The starting design was an 84-residue helical minibinder that lay with its second and third helices against the target, a DUF4428 domain-containing protein from Bacillaceae.

Target sequence: MGFFSLKAICAICDRKVGLNRFRIADKKWICPGCFSKAGGLKEIVKSGKPIQKMSVEDIQALIAQKENSN

Starting binder: SNAKAKAEAAAAKGGLKKDEILDLINDIIKDMVDHGNKLSPKKQAKVTKITNDMIGETHDLVMAGKPDKALKVAIKSIDEAMAQ

Predicted starting complex, target first:
């Protein structure tokens, strides 16, 4: 029951994340802050890959792209 | 929620572009997250499942060229989340 475990670690920032989290590839999670830094659904759609199939590296690339854009 | 009302008003006005729809869905996701943060763990888990399912479904609809349908899904999903 890893989806609803009370304890999760954000795969991007390594901080503890509560139940309010987003599923990515390899049964990993990201926190709402890192989801927002990546640009949310808008940037995920533009990447052409569903978030559930995105690796840590994919998310990190979106964050880097978003920060360089503004 | 404010994001739902904004999305409904924009949809009623018509002429929404894909990027505008995606911005509205991002606003809806933020409101669902904010609502989930106020709930007991059991209800928060339900909102989290609703939110993650909606993100997958809306992504697929937008990639299939159906962004208007994706927005309707997002509006339905925040209604479900707010009922928790």
């Amino acid at each position: 029951m890893g989806f609803f475990s009370l304890k999760a670690i954000c795969a991007i920032c390594d901080r503890k994340v509560g139940l309010n989290r987003f599923r990515i590839a390899d049964k990993k999670w990201i926190c709402p802050g890192c989801f927002s830094k990546a640009g949310g659904l808008k940037e995920i759609v533009k990447s052409g890959k569903p978030i559930q199939k995105m690796s840590v590296e994919d998310i990190q690339a979106l964050i880097a792209q978003k920060e360089n854009s503004n | 929620s404010n994001a739902k009302a904004k999305a409904e008003a924009a949809a009623a006005k018509g002429g929404l572009k894909k990027d505008e729809i995606l911005d509205l869905i991002n606003d809806i996701i933020k409101d669902m997250v904010d609502h989930g943060n106020k709930l007991s763990p059991k209800k928060q888990a339900k909102v989290t499942k609703i939110t993650n399912d909606m993100i997958g479904e809306t992504h697929d609809l937008v990639m299939a060229g159906k962004p208007d349908k994706a927005l309707k899904v997002a509006i339905k999903s925040i209604d479900e989340a707010m009922a928790q």

Every structure and effect described here came from a computed prediction of the interface, not from measurement.

On binder helix 2, Asp19 and Asp23 formed salt bridges with target lysines, Leu22 rested on target Leu41, Lys42 and Val45, and Asn26 hydrogen-bonded to the target backbone. Binder Ile29 and Ile55, one from each helix, shared target Phe22 and Phe35. Helix 3 stretched from Gln44, against target Leu19, to His59 and Val62, against target Val45.

Following Leu22Met and Met63Leu in step 1, the complex showed greatly impaired predicted binding. Met22 kept target Lys42 and Val45 but lost Leu41, while Leu63 only grazed target Val45. Binder Asp19 also lost its salt bridge to target Lys46. Neither edit could be blamed alone, and both were dropped.

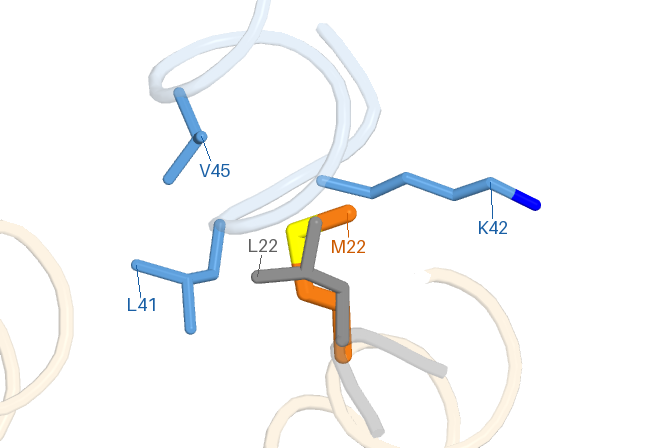
Leu22Met beside target Leu41, Lys42 and Val45, with the old side chain gray, the new one orange and target residues blue. Throughout, dashed lines are the polar contacts of just the one model drawn; a bond that most other predictions lack is treated as absent in the text.

For Gln44Tyr, step 2, the computed change in binding was a large decrease. Glutamine had rested on target Leu19, but with tyrosine the binder could not be placed reliably, leaving no new contacts to interpret. The ring may have been too bulky beside this loop.

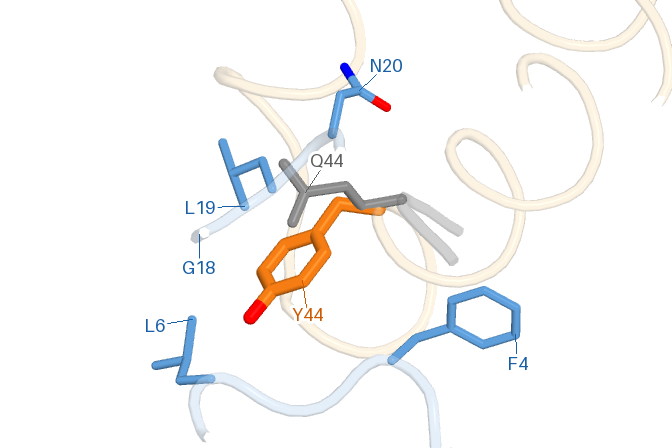
Gln44Tyr with target Phe4, Leu19 and Asn20.

In the model, step 3, Val33Met, appeared to leave the binder no better or worse at binding. Methionine kept the backbone hydrogen bond to target Asn20 and the contact with target Phe22, exchanging target Pro32 for Arg21. The trade seemed even, and valine stayed.

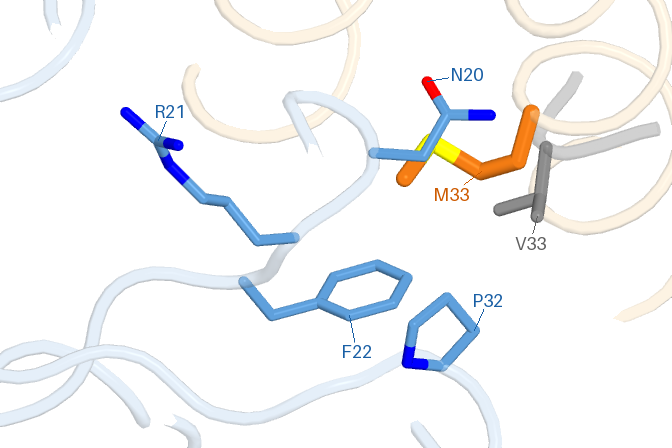
Val33Met with target Asn20, Arg21, Phe22 and Pro32.

With Ala45Ile in step 4, the predicted interface was better than that of the running best. Alanine had reached only target Phe4, whereas isoleucine also reached Leu19, plausibly burying more nonpolar loop surface. Nearby, binder Thr48 gained a hydrogen bond to target Asn20. The edit was carried forward.

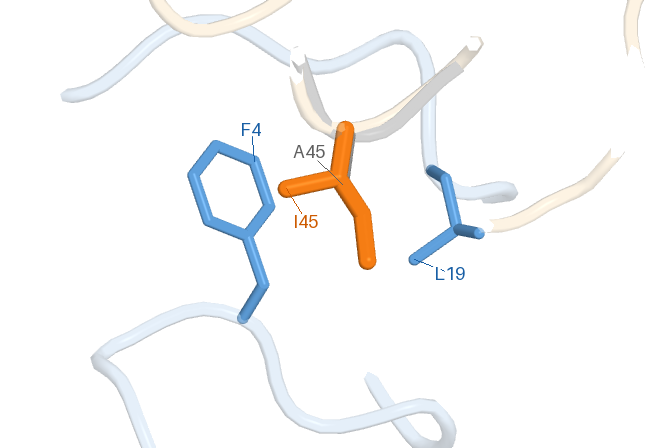
Ala45Ile with target Phe4 and Leu19.

Step 5, His59Asn, left predicted affinity far below that of the running best. Histidine had covered target Ile44, Val45 and Pro50, while asparagine met only target Leu41. A small polar amide was probably a poor substitute for a ring on this nonpolar patch.

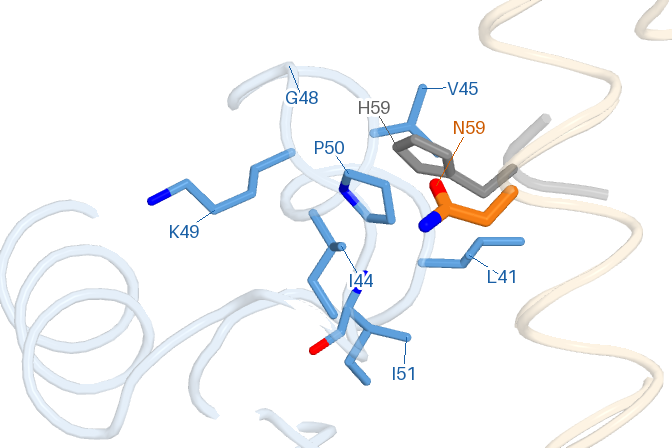
His59Asn with target Leu41, Ile44, Val45 and Pro50.

After Asp23Trp and Gln44Glu in step 6, modelled binding was severely impaired. The edits removed the acid that paired with target Lys42 and put a charge beside target Leu19. Either might have been costly, but no trustworthy structure emerged.

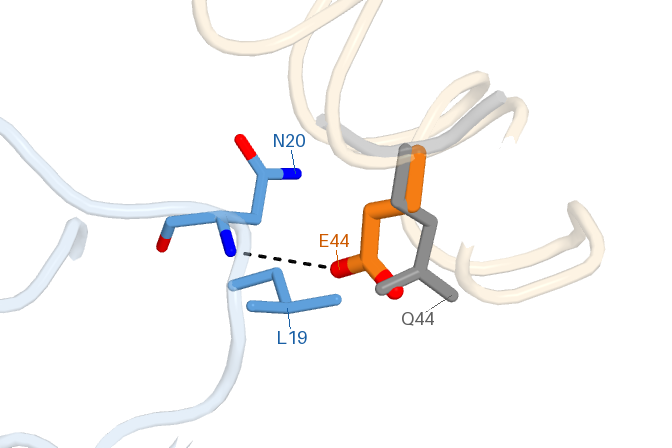
Gln44Glu with target Leu19 and Asn20.

Ile55Trp, step 7, brought a large decrease in predicted binding. Tryptophan kept target Phe22 and Phe35 and added Leu41, Ile44 and Ile51, but binder Thr48 lost its hold on target Phe4 and Asn20. The large ring may have wedged the surfaces out of register: touching more residues did not mean fitting better.

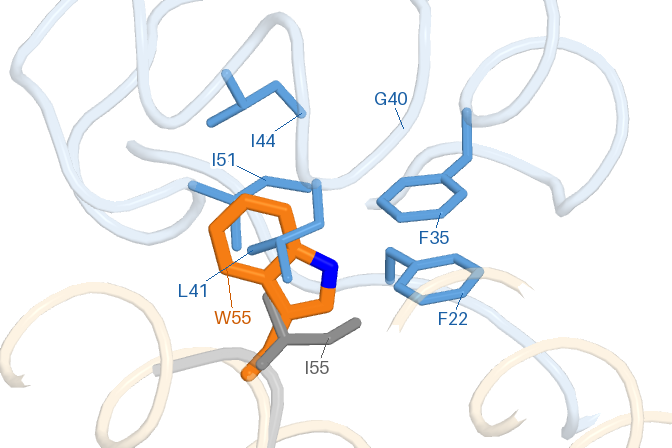
Ile55Trp among target Phe22, Phe35, Leu41, Ile44 and Ile51.

In step 8, Leu22Ala appeared to make the modelled binder far worse at binding. Alanine still touched target Lys42 but fell short of Leu41 and Val45. As a lone edit, it suggested that leucine's reach to these nonpolar side chains mattered.

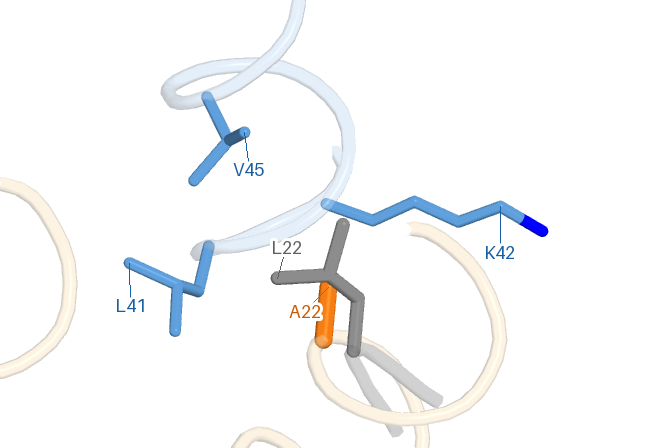
Leu22Ala with target Leu41, Lys42 and Val45.

The computed interface for Ile55Met, step 9, was worse than that of the running best. Methionine added target Leu41 and Ile51 to the two phenylalanines, but binder Leu22 lost target Leu41 and binder His59 lost target Ile44. As with tryptophan, though less severely, a longer side chain seemed to disturb packing elsewhere.

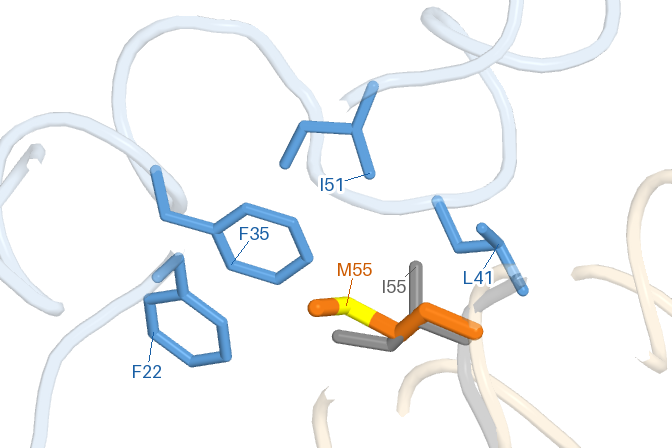
Ile55Met with target Phe22, Phe35, Leu41 and Ile51.

With Asp19Thr and Leu22Lys in step 10, expected affinity was greatly diminished. Both original residues had touched target Lys42, and the variant had no dependable placement. Removing an acid and adding a positive charge near that lysine, at the expense of leucine's nonpolar surface, was a plausible cause.

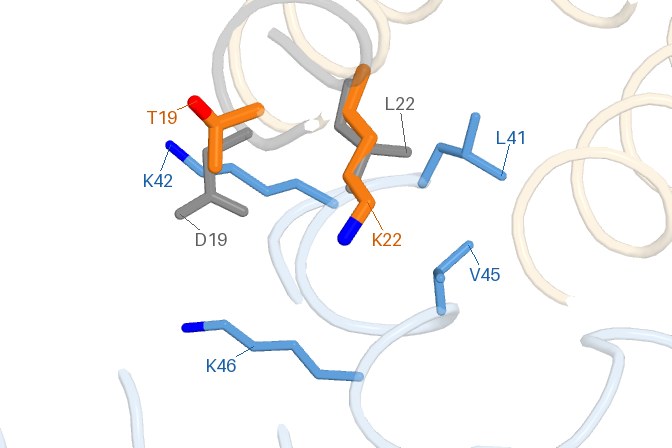
Leu22Lys and Asp19Thr with target Leu41, Lys42, Val45 and Lys46.

Following Gly36Ser and Met63Gln in step 11, the complex showed improved predicted binding. Both old residues had only brushed the target. Ser36 now hydrogen-bonded to target Asn20, which lost its bond to the backbone of binder Val33, and Gln63 bonded to the backbone of target Val45. Either new bond may have helped, and both edits joined Ile45 in the running best.

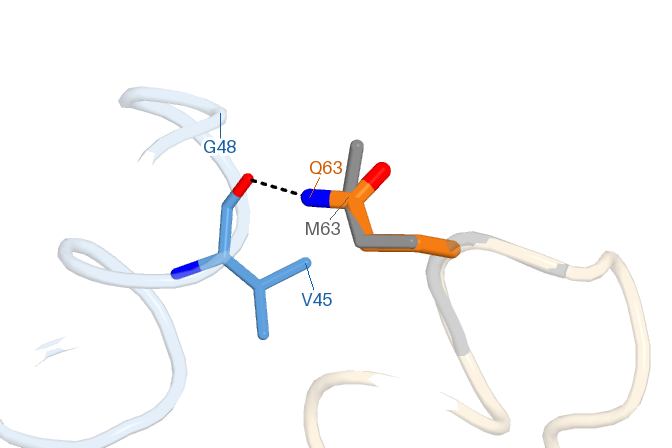
Met63Gln with target Val45 and Gly48.

For Gln44Met in step 12, the predicted change in binding was a steep decrease. Methionine kept glutamine's contact with target Leu19 and added Asn20, so the contacts did not explain the loss. Glutamine stayed.

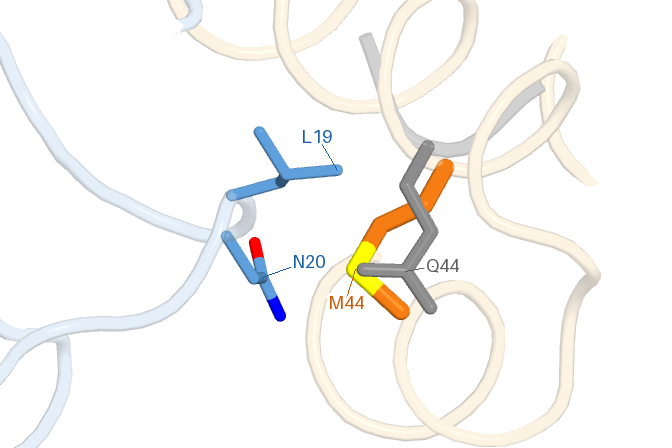
Gln44Met with target Leu19 and Asn20.

Step 13 combined Asn26Asp, Asn37Asp and His59Phe, which in the model left the binder better at binding. Asn26 had bonded to the backbone of target Gly39 and Leu41, whereas Asp26 bonded to that of target Leu41 and Lys42, at the start of a helix, where free NH groups generally suit a carboxylate. Asp37 preserved the bond to target Asn20. Phe59 kept histidine's contacts and added target Gly48 and Lys49, although binder Gln63 lost its hydrogen bond. All three edits were carried forward, their separate contributions unknown.

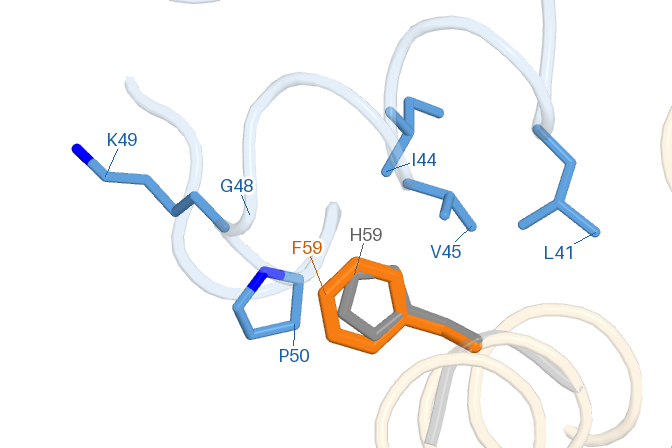
His59Phe with target Ile44, Val45, Gly48, Lys49 and Pro50.

The predicted interface for Gln63Glu, step 14, was about equal to that of the running best. Glutamine by now only skimmed target Val45 and Gly48, and glutamate skimmed just the former. So marginal a position apparently tolerated the charge, but the edit was not kept.

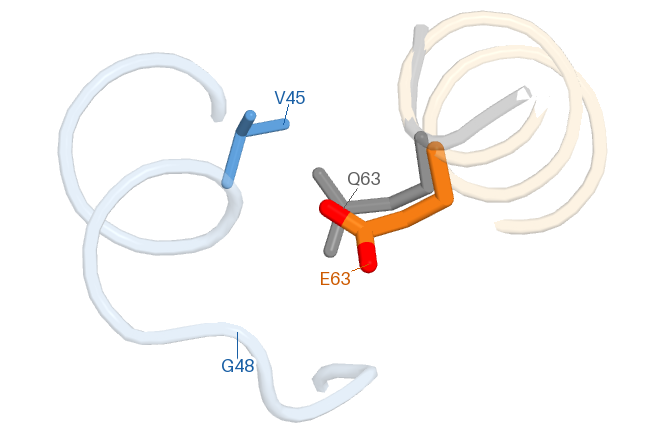
Gln63Glu with target Val45 and Gly48.

Asp19Trp and Thr48Leu in step 15 roughly retained the computed affinity of the running best. Trp19 extended from target Lys42 to Val45 and Lys46. Leu48 gave up threonine's hydrogen bond to the backbone of target Leu19 and lay against target Phe3, Leu19, Arg21 and Trp29. Added packing may have offset the lost bond, and neither edit was adopted.

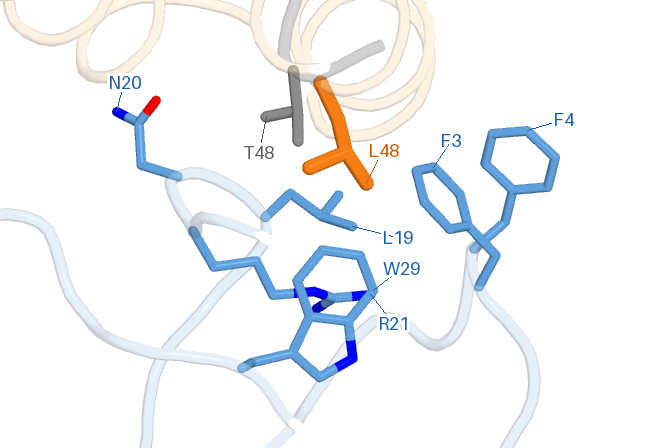
Thr48Leu with target Phe3, Leu19, Arg21 and Trp29.

After Phe59Tyr in step 16, predicted binding was essentially unchanged. Tyrosine covered much the same patch and added hydrogen bonds to the backbone of target Gly48 and Lys49. These perhaps only repaid the cost of taking a hydroxyl out of water. Phenylalanine remained.

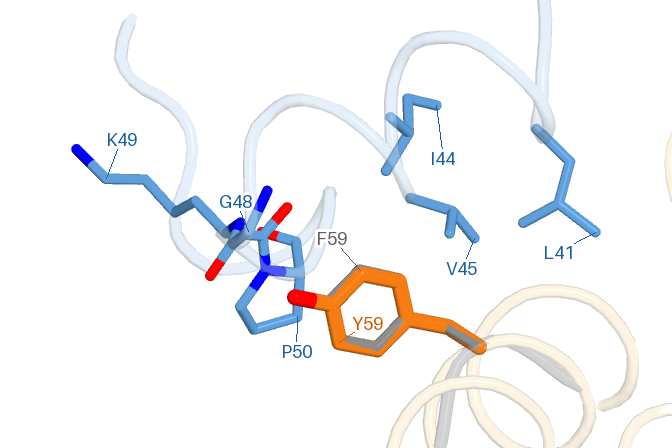
Phe59Tyr with target Ile44, Val45, Gly48, Lys49 and Pro50.

For Asp19Asn, Asp26Val and Gln44Leu in step 17, the computed change in binding was a large decrease. The binder's position was too uncertain to read contacts from. Valine could not have reproduced aspartate's side-chain bonds to the target backbone, but replacing binder Gln44 had already been costly by itself, so the cause stayed unresolved.

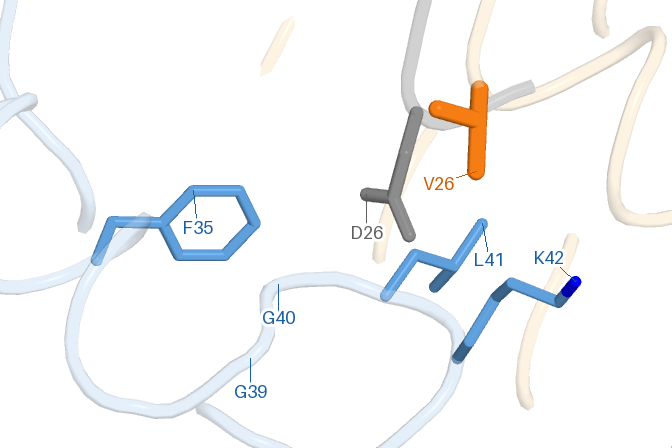
Asp26Val with target Gly39, Gly40, Leu41 and Lys42.

The best design overall was the one from step 13. It carried Asn26Asp, Gly36Ser, Asn37Asp, Ala45Ile, His59Phe and Met63Gln, had a confidently modelled interface, and was predicted to bind far better than the start.

Final binder: SNAKAKAEAAAAKGGLKKDEILDLIDDIIKDMVDHSDKLSPKKQIKVTKITNDMIGETFDLVQAGKPDKALKVAIKSIDEAMAQ

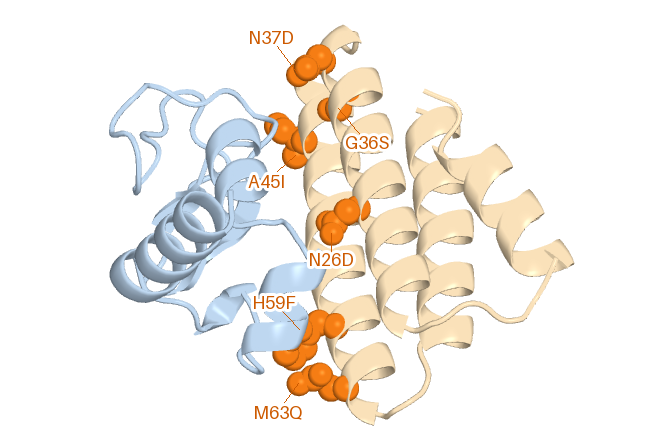
The whole final complex, with the target pale blue, the binder pale orange and side chains that differ from the start as orange spheres.

The predictions favored a closely fitted nonpolar center: binder Leu22 on target Leu41 and Val45, binder Ile29 and Ile55 on target Phe22 and Phe35, and phenylalanine or tyrosine at binder position 59 over target Ile44, Val45 and Pro50. Binder Ile45, spanning target Phe4 and Leu19, was the only gain traced to a single edit. Around this center, the favored design used polar side chains, with Asp23 paired to target Lys42, Ser36 and Asp37 bonded to target Asn20, and Asp26, Thr48 and Asn52 bonded to the target backbone.

In the binder, the predictions disfavored shortening Leu22, lengthening or enlarging Ile55, and exchanging the ring at position 59 for a small amide. Every variant that replaced Gln44 also fared far worse, although the contacts never showed why. Extra contacts were no guide on their own, and the side chains that fared best seemed to be those matching the size and polarity of the target surface beneath them.